A binder at this site has to cover a patch of aliphatic side chains while accommodating the acidic loop and the lysines that border it. The target was a phosphopantetheine-containing protein from Hyphomicrobiales, and the binder an antibody Fv.

Target sequence: MSDDIETSTIALIASAGEIKADQITRDTELAELEIDSLVLTEVVMDIEDEHDIEVDLNTAEAWESLKTVGDIVDLVKKLVAAKT

Starting design: VH: EVQLVESGGGLVQPGRSLRLSCTASGFDFSLHAMSWVRQAPGKGLEWVAEIARTDGEEHTEYAESVKGRFTISRDDSKSIVYLQMNSLRTEDTALYYCTREKILLVLATGEIFFRMDVWGKGTTVTVSS VL: DIQMTQSPSSVSASVGDRVTITCRASQSISGSVNWYQQKPGKAPKLLIYAASKLQSGVPSRFSGSGSGTDFTLTISSLQPEDFASYFCQQTYSDRYTFGGGTKVEME

In silico complex, binder last:
Amino acid sequence: MSDDIETSTIALIASAGEIKADQITRDTELAELEIDSLVLTEVVMDIEDEHDIEVDLNTAEAWESLKTVGDIVDLVKKLVAAKT
Amino acid sequence: EVQLVESGGGLVQPGRSLRLSCTASGFDFSLHAMSWVRQAPGKGLEWVAEIARTDGEEHTEYAESVKGRFTISRDDSKSIVYLQMNSLRTEDTALYYCTREKILLVLATGEIFFRMDVWGKGTTVTVSS
Amino acid sequence: DIQMTQSPSSVSASVGDRVTITCRASQSISGSVNWYQQKPGKAPKLLIYAASKLQSGVPSRFSGSGSGTDFTLTISSLQPEDFASYFCQQTYSDRYTFGGGTKVEME
Repeated sequence: MSDDIETSTIALIASAGEIKADQITRDTELAELEIDSLVLTEVVMDIEDEHDIEVDLNTAEAWESLKTVGDIVDLVKKLVAAKT
Repeated sequence: EVQLVESGGGLVQPGRSLRLSCTASGFDFSLHAMSWVRQAPGKGLEWVAEIARTDGEEHTEYAESVKGRFTISRDDSKSIVYLQMNSLRTEDTALYYCTREKILLVLATGEIFFRMDVWGKGTTVTVSS
Repeated sequence: DIQMTQSPSSVSASVGDRVTITCRASQSISGSVNWYQQKPGKAPKLLIYAASKLQSGVPSRFSGSGSGTDFTLTISSLQPEDFASYFCQQTYSDRYTFGGGTKVEME
């Protein structure tokens, strides 16, 4: 169950970056995958659609918070978690 | 078309029980936390209970005034949220609304905000001897 | 629980007036405030979320501001359809609370 979120998120990243999912781990840097801000925007929009949520992307500082695949996975896990 | 329809309200005596249902349509029910909000005649809004979205930990929260007497639950296969109301009191008399919650994430700060973006028309519960 | 003290409880106003409604939280809640409109016999309708974000389909004459403890809803030029009750809500804690409401009525 918890790894289902990681697996599905890696698949979204792989699809957006046109990369094979088996080449990606949590520690993989987004820069290594040549994923730029435009591709990251697409990944975020796919996450919004998959989870029916809203993500505010309004600053360059927002993009500085996402460096690895694991950062995106942790974002999705935070969003999926109920209020605690 | 996103829609919430409440049912199960009625006139009951104090100390009795009643179960409310809220049927959801037009969206993926399992992705949303759901709440009940009530409004006594001529009064303001009072949040009653919340049940977490299905993909997270299943958490419920209750207003202090109903904790131990009311139970919120959900059946995602039917897209229904329930409110089981036990040991009803006259002060529970209200119009009961079902609400859908939606999440905003602000990437720059990591903050998460919730809002009730869809409301049903409500179902009336009257507790009177 | 976090108390939301809303003021005024009512206001008499005319079409075209600027109307300001305030809510004060009993503790800091960052920007976790929503504003709802309710007309008689109708369900509440979301206007503003996260203190200042306008819900889709809501006219731009509605705006929200504030952070921490003090929050405002402003109607820049009151229209006939804006005579209604307004409620603030905090969602910072696990137990949401609403303000007591403000009735905006025709002068």

All structures and outcomes here reflect a prediction model's view of the interface, not laboratory results. Numbering is sequential along each chain. Binder residues are marked VH or VL, and unmarked residues belong to the target.

The first candidate was VH G56F/VL K53N, which according to the prediction bound no differently from the starting design. In CDR-H2, the glycine had only grazed V80 and A81, whereas phenylalanine reached M1. In CDR-L2, asparagine gave up the lysine's salt bridge to D56. Neither mutation was kept.

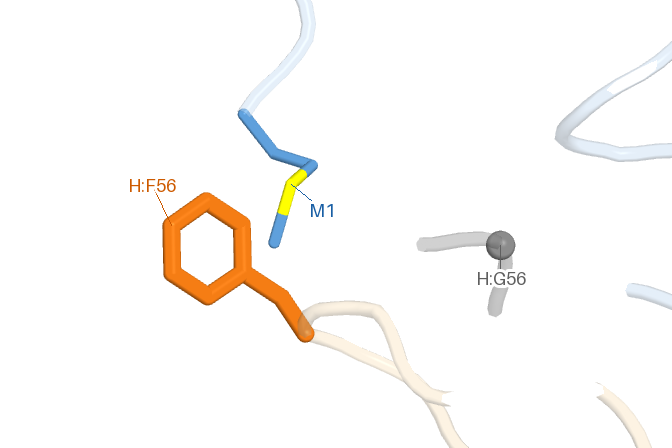
VH G56F near target M1, with the old binder laid onto the new pose, the old side chain gray, the new one orange and target residues blue. Dashes in these pictures mark polar contacts in a single prediction; the text counts only contacts that most of the models share.

Computed scoring placed VH D55G level with the parent sequence, the best design so far. This CDR-H2 aspartate had only brushed V80 and glycine made no steady contact, so there was probably little to lose.

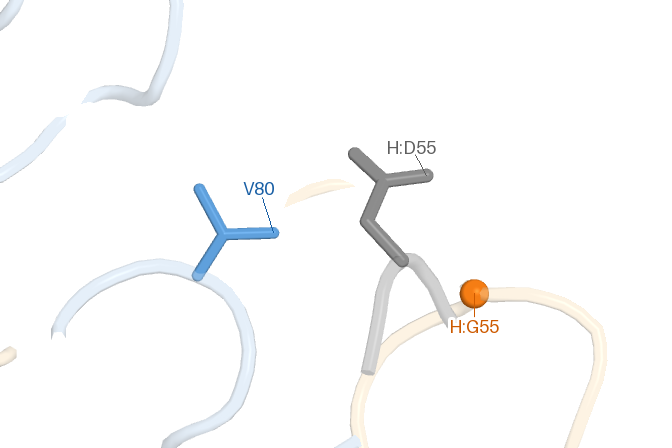
VH D55G beside target V80.

For the binder carrying VH L104F, the predicted association was favored over the parent sequence. In CDR-H3, leucine had rested against E54, and phenylalanine extended over both E54 and D56, although the VL K53 salt bridge to D56 disappeared. The broader ring may have covered the acidic loop better. The mutation was carried forward.

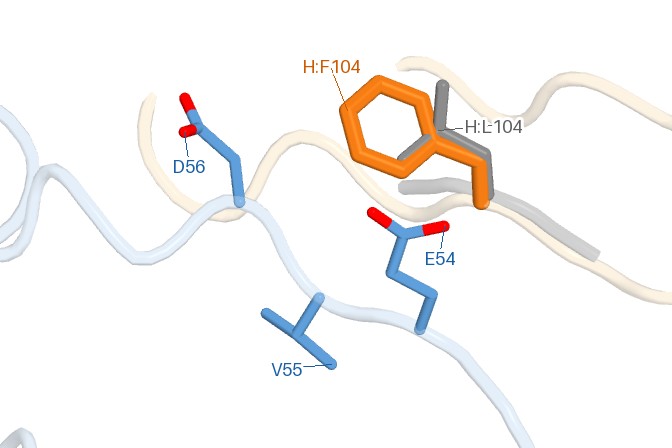
VH L104F with target E54, V55 and D56.

VH L107P was predicted to leave the binder better able to bind the target. Both residues at this CDR-H3 position touched V55, L66 and L75, but proline traded A62 for D56. Elsewhere, VH R53 gained hydrogen bonds to the backbone of L79 and V80. Proline restricts its own backbone and may have steadied the loop while still offering a nonpolar surface. It joined the parent sequence.

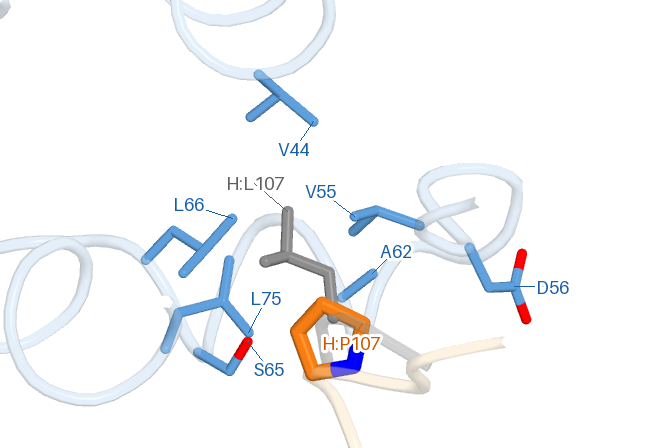
VH L107P among target V55, D56, A62, L66 and L75.

According to the prediction, VH A33Y bound no differently from the parent sequence. Alanine and tyrosine at this CDR-H1 position both lay against K83, so the larger side chain found no additional partner. Alanine stayed.

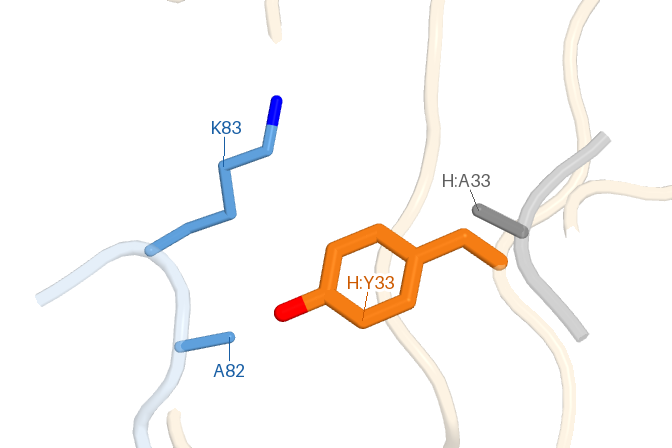
VH A33Y beside target A82 and K83.

Computed scoring put VH D55G/F104L level with the parent sequence. Glycine lost the aspartate's contact with T84, and leucine kept E54 but left D56, which regained its salt bridge to VL K53. These changes may have offset each other, and neither mutation was adopted.

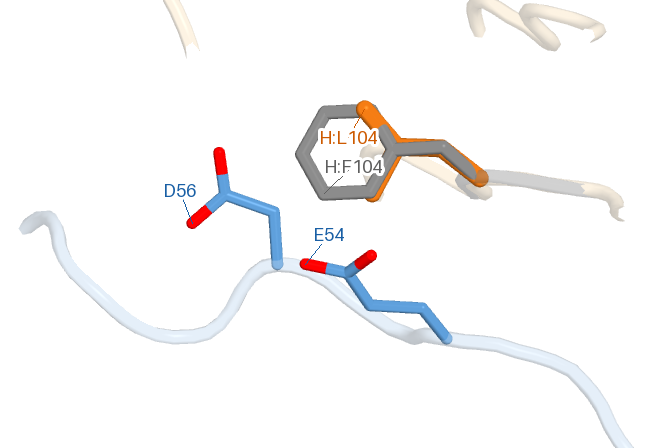
VH F104L with target E54 and D56.

With VH A52D, the modelled association was on par with the parent sequence. Like alanine, aspartate at this CDR-H2 position sat against K83 and T84. It formed no salt bridge with the lysine, which may explain why the added charge brought no benefit.

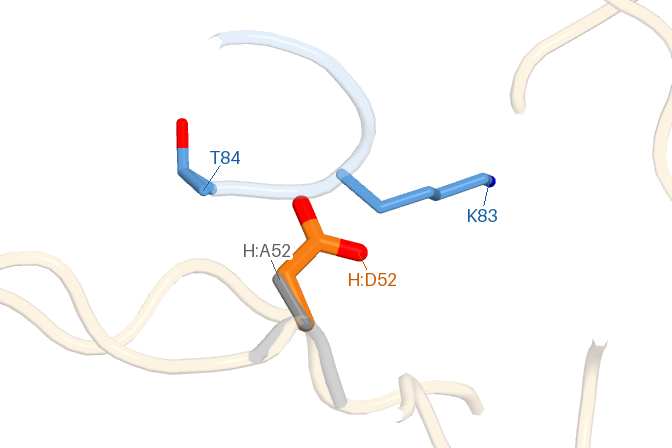
VH A52D next to target K83 and T84.

The VH H32T candidate was expected to be far less able to bind than the parent sequence. The CDR-H1 histidine had both lain against D52 and hydrogen-bonded to it, while threonine scarcely reached it. The shorter side chain probably could not span the gap, and new D52 contacts from VH L31 and VH K102 did not make up the loss.

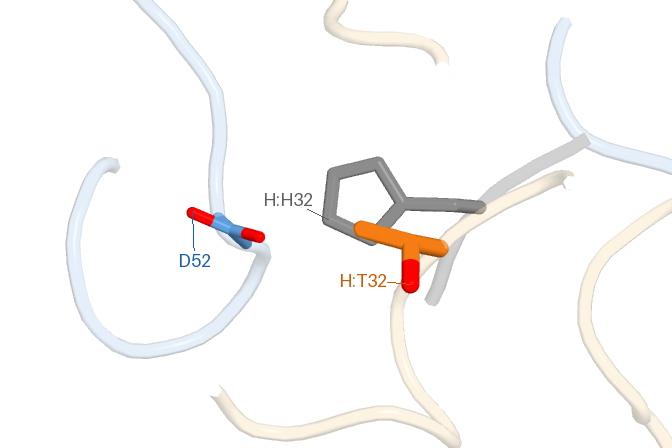
VH H32T facing target D52.

VH D28N/F104L was predicted to bind about as well as the parent sequence. Neither aspartate nor asparagine at the CDR-H1 position made steady contact with the target, and this time leucine touched both E54 and D56, as phenylalanine had. The parent sequence stood.

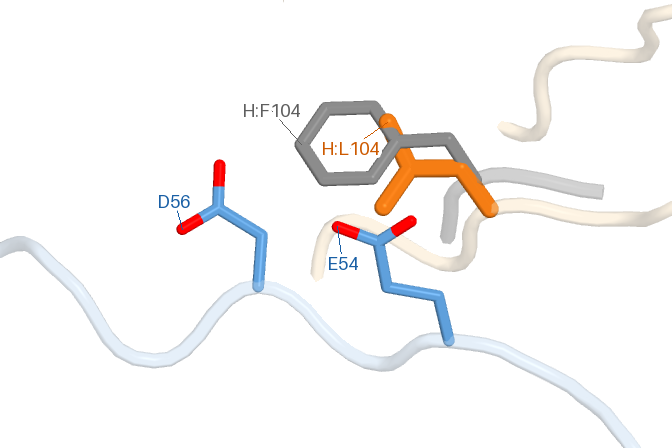
VH F104L alongside target E54 and D56.

Scoring of the modelled complex placed VH E50D level with the parent sequence. The shorter CDR-H2 acid lost its packing against K83 but preserved the salt bridge, suggesting that either length could supply the charge pairing. Glutamate was retained.

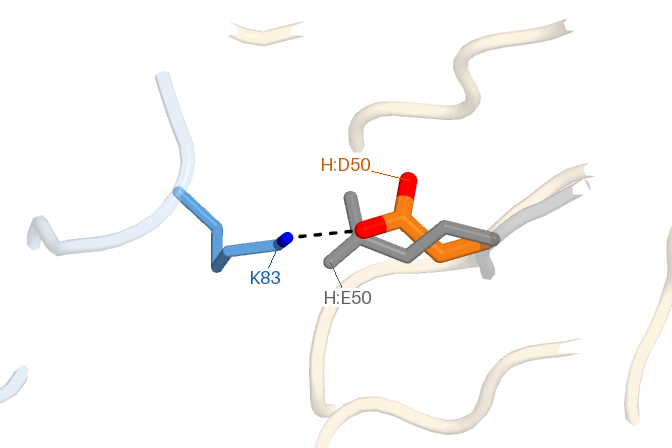
VH E50D opposite target K83.

For the binder carrying VH A108R, the predicted association was disfavored relative to the parent sequence. The CDR-H3 alanine had touched E61, and arginine did the same without forming a salt bridge. Its bulk may have been awkward here, but the contacts do not clearly explain the decline.

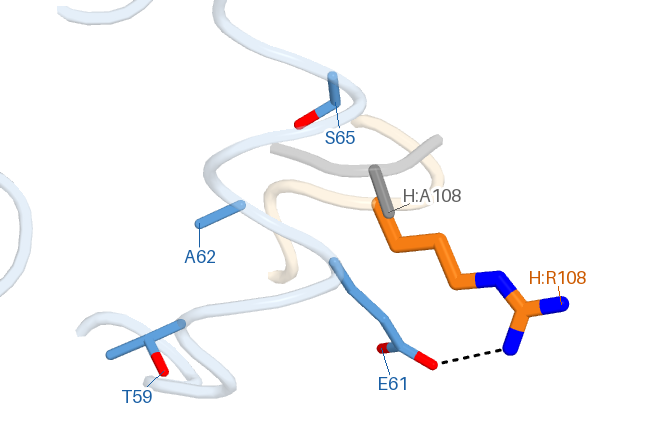
VH A108R near target T59, E61, A62 and S65.

VH F104L on its own was expected to leave the binder just as able to bind. Leucine again met E54 and D56, and the VL K53 salt bridge returned. Phenylalanine stayed, though its earlier advantage was no longer evident with VH P107 present.

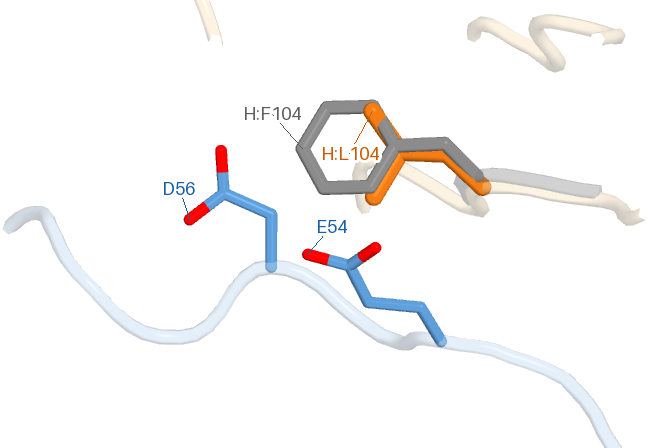
VH F104L against target E54 and D56.

According to the prediction, VH A52Y bound no differently from the parent sequence. Tyrosine kept the contact with K83 and lost T84, which instead hydrogen-bonded to the backbone of VH R53. The loop apparently absorbed the bulk by rearranging, without net gain.

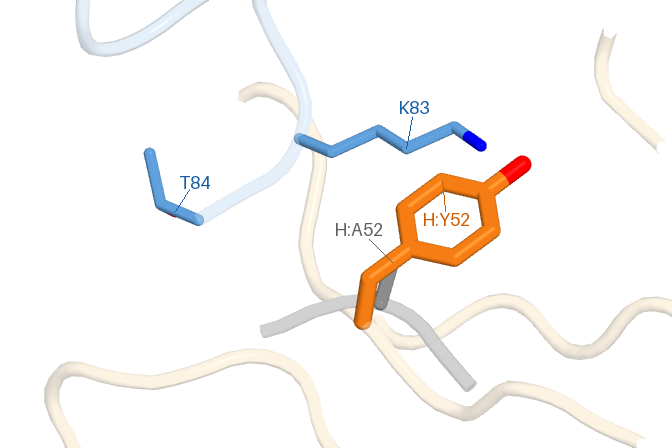
VH A52Y with target K83 and T84.

Computed scoring placed VH I103V/P107L below the parent sequence. In CDR-H3, valine preserved the contact with I53 and the backbone hydrogen bond to E54, but no longer reached L79. Leucine gave up proline's packing against V55 and D56, gaining A62 and a backbone hydrogen bond to D56. Losing proline plausibly contributed, given its earlier benefit, but the valine was never tested alone.

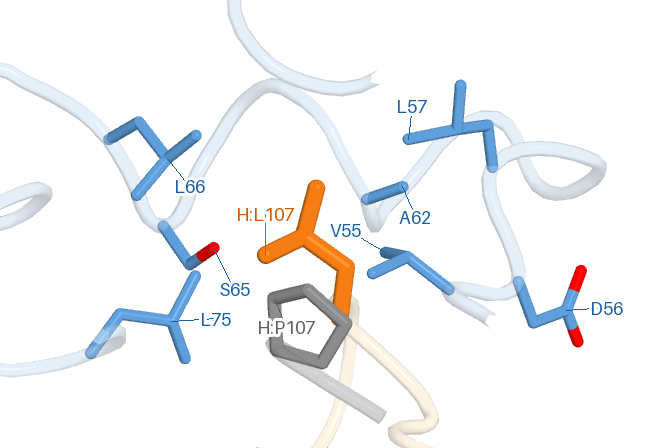
VH P107L among target V55, D56, A62, L66 and L75.

With VH A52G/VL K53N, the modelled association was favored over the parent sequence. Alanine had contacted K83 and T84, whereas glycine only skimmed K83, and VH H59 shifted from T84 onto K83. The VL lysine had by then only marginal contact with E54 and N58, and asparagine had no steady partner. Glycine may have let CDR-H2 settle around the target's C-terminus, although larger residues had been tolerated there. The contacts offer no clear explanation, and neither mutation can be credited alone. Both were carried forward.

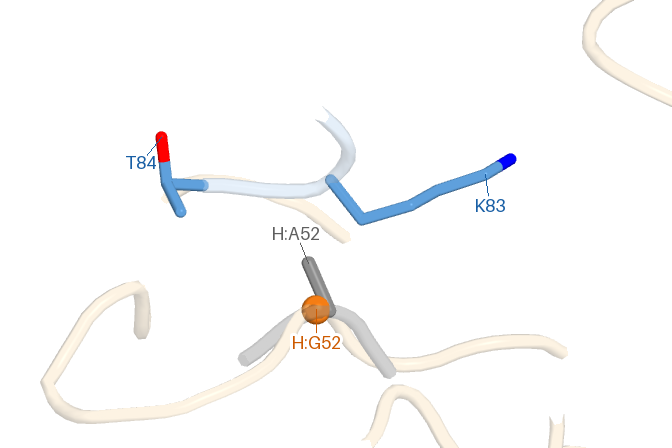
VH A52G beside target K83 and T84.

VH P107S was predicted to leave the binder less able to bind than the new parent sequence. Serine retained the backbone hydrogen bond to S65 and added hydrogen bonds to the backbone of D56, but lost proline's packing against V55, D56, L66 and L75. Polar bonds apparently could not replace the nonpolar, rigid ring, so proline stayed.

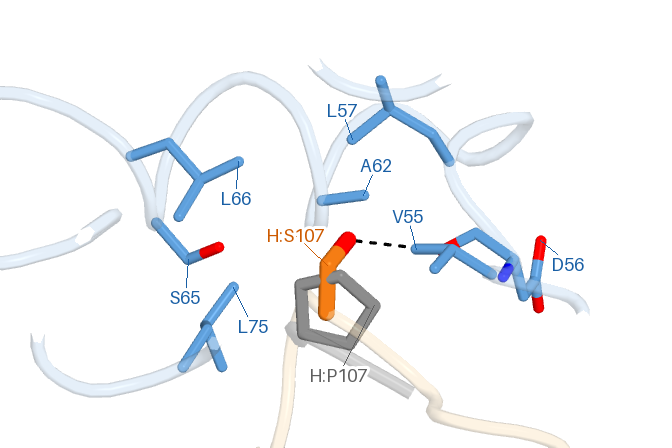
VH P107S with target V55, D56, S65, L66 and L75.

The best design overall combined VH A52G/L104F/L107P with VL K53N. It was predicted to bind far better than the starting design, with a confidently modelled interface.

Final design: VH: EVQLVESGGGLVQPGRSLRLSCTASGFDFSLHAMSWVRQAPGKGLEWVAEIGRTDGEEHTEYAESVKGRFTISRDDSKSIVYLQMNSLRTEDTALYYCTREKIFLVPATGEIFFRMDVWGKGTTVTVSS VL: DIQMTQSPSSVSASVGDRVTITCRASQSISGSVNWYQQKPGKAPKLLIYAASNLQSGVPSRFSGSGSGTDFTLTISSLQPEDFASYFCQQTYSDRYTFGGGTKVEME

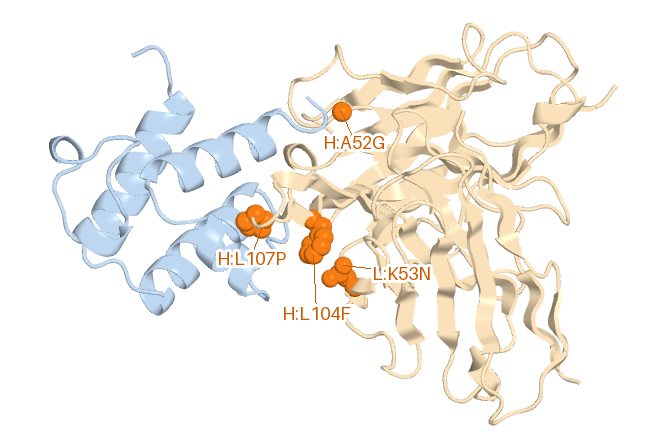
The whole final complex, with the target pale blue, the binder pale orange and side chains that differ from the start as orange spheres.

The predictions favor a CDR-H3 that pairs its backbone with E54 and D56 while covering the neighboring aliphatic patch with nonpolar side chains, here VH I103, VH L105 and VH P107. Proline was preferred at VH 107, whereas phenylalanine's advantage at VH 104 depended on the background. Around that core, the favored design held D52 with VH H32 and VH K102, E54 with VH R115 and VL Y49, and K83 with VL Y96 and an acid at VH 50, where either length served. Of these polar contacts, only VH 32 and VH 50 were probed by mutation. Glycine at VH 52 and asparagine at VL 53 were favored as a pair. The predictions argue most strongly against shortening VH H32 to threonine, and also against serine at VH 107 and arginine at VH 108.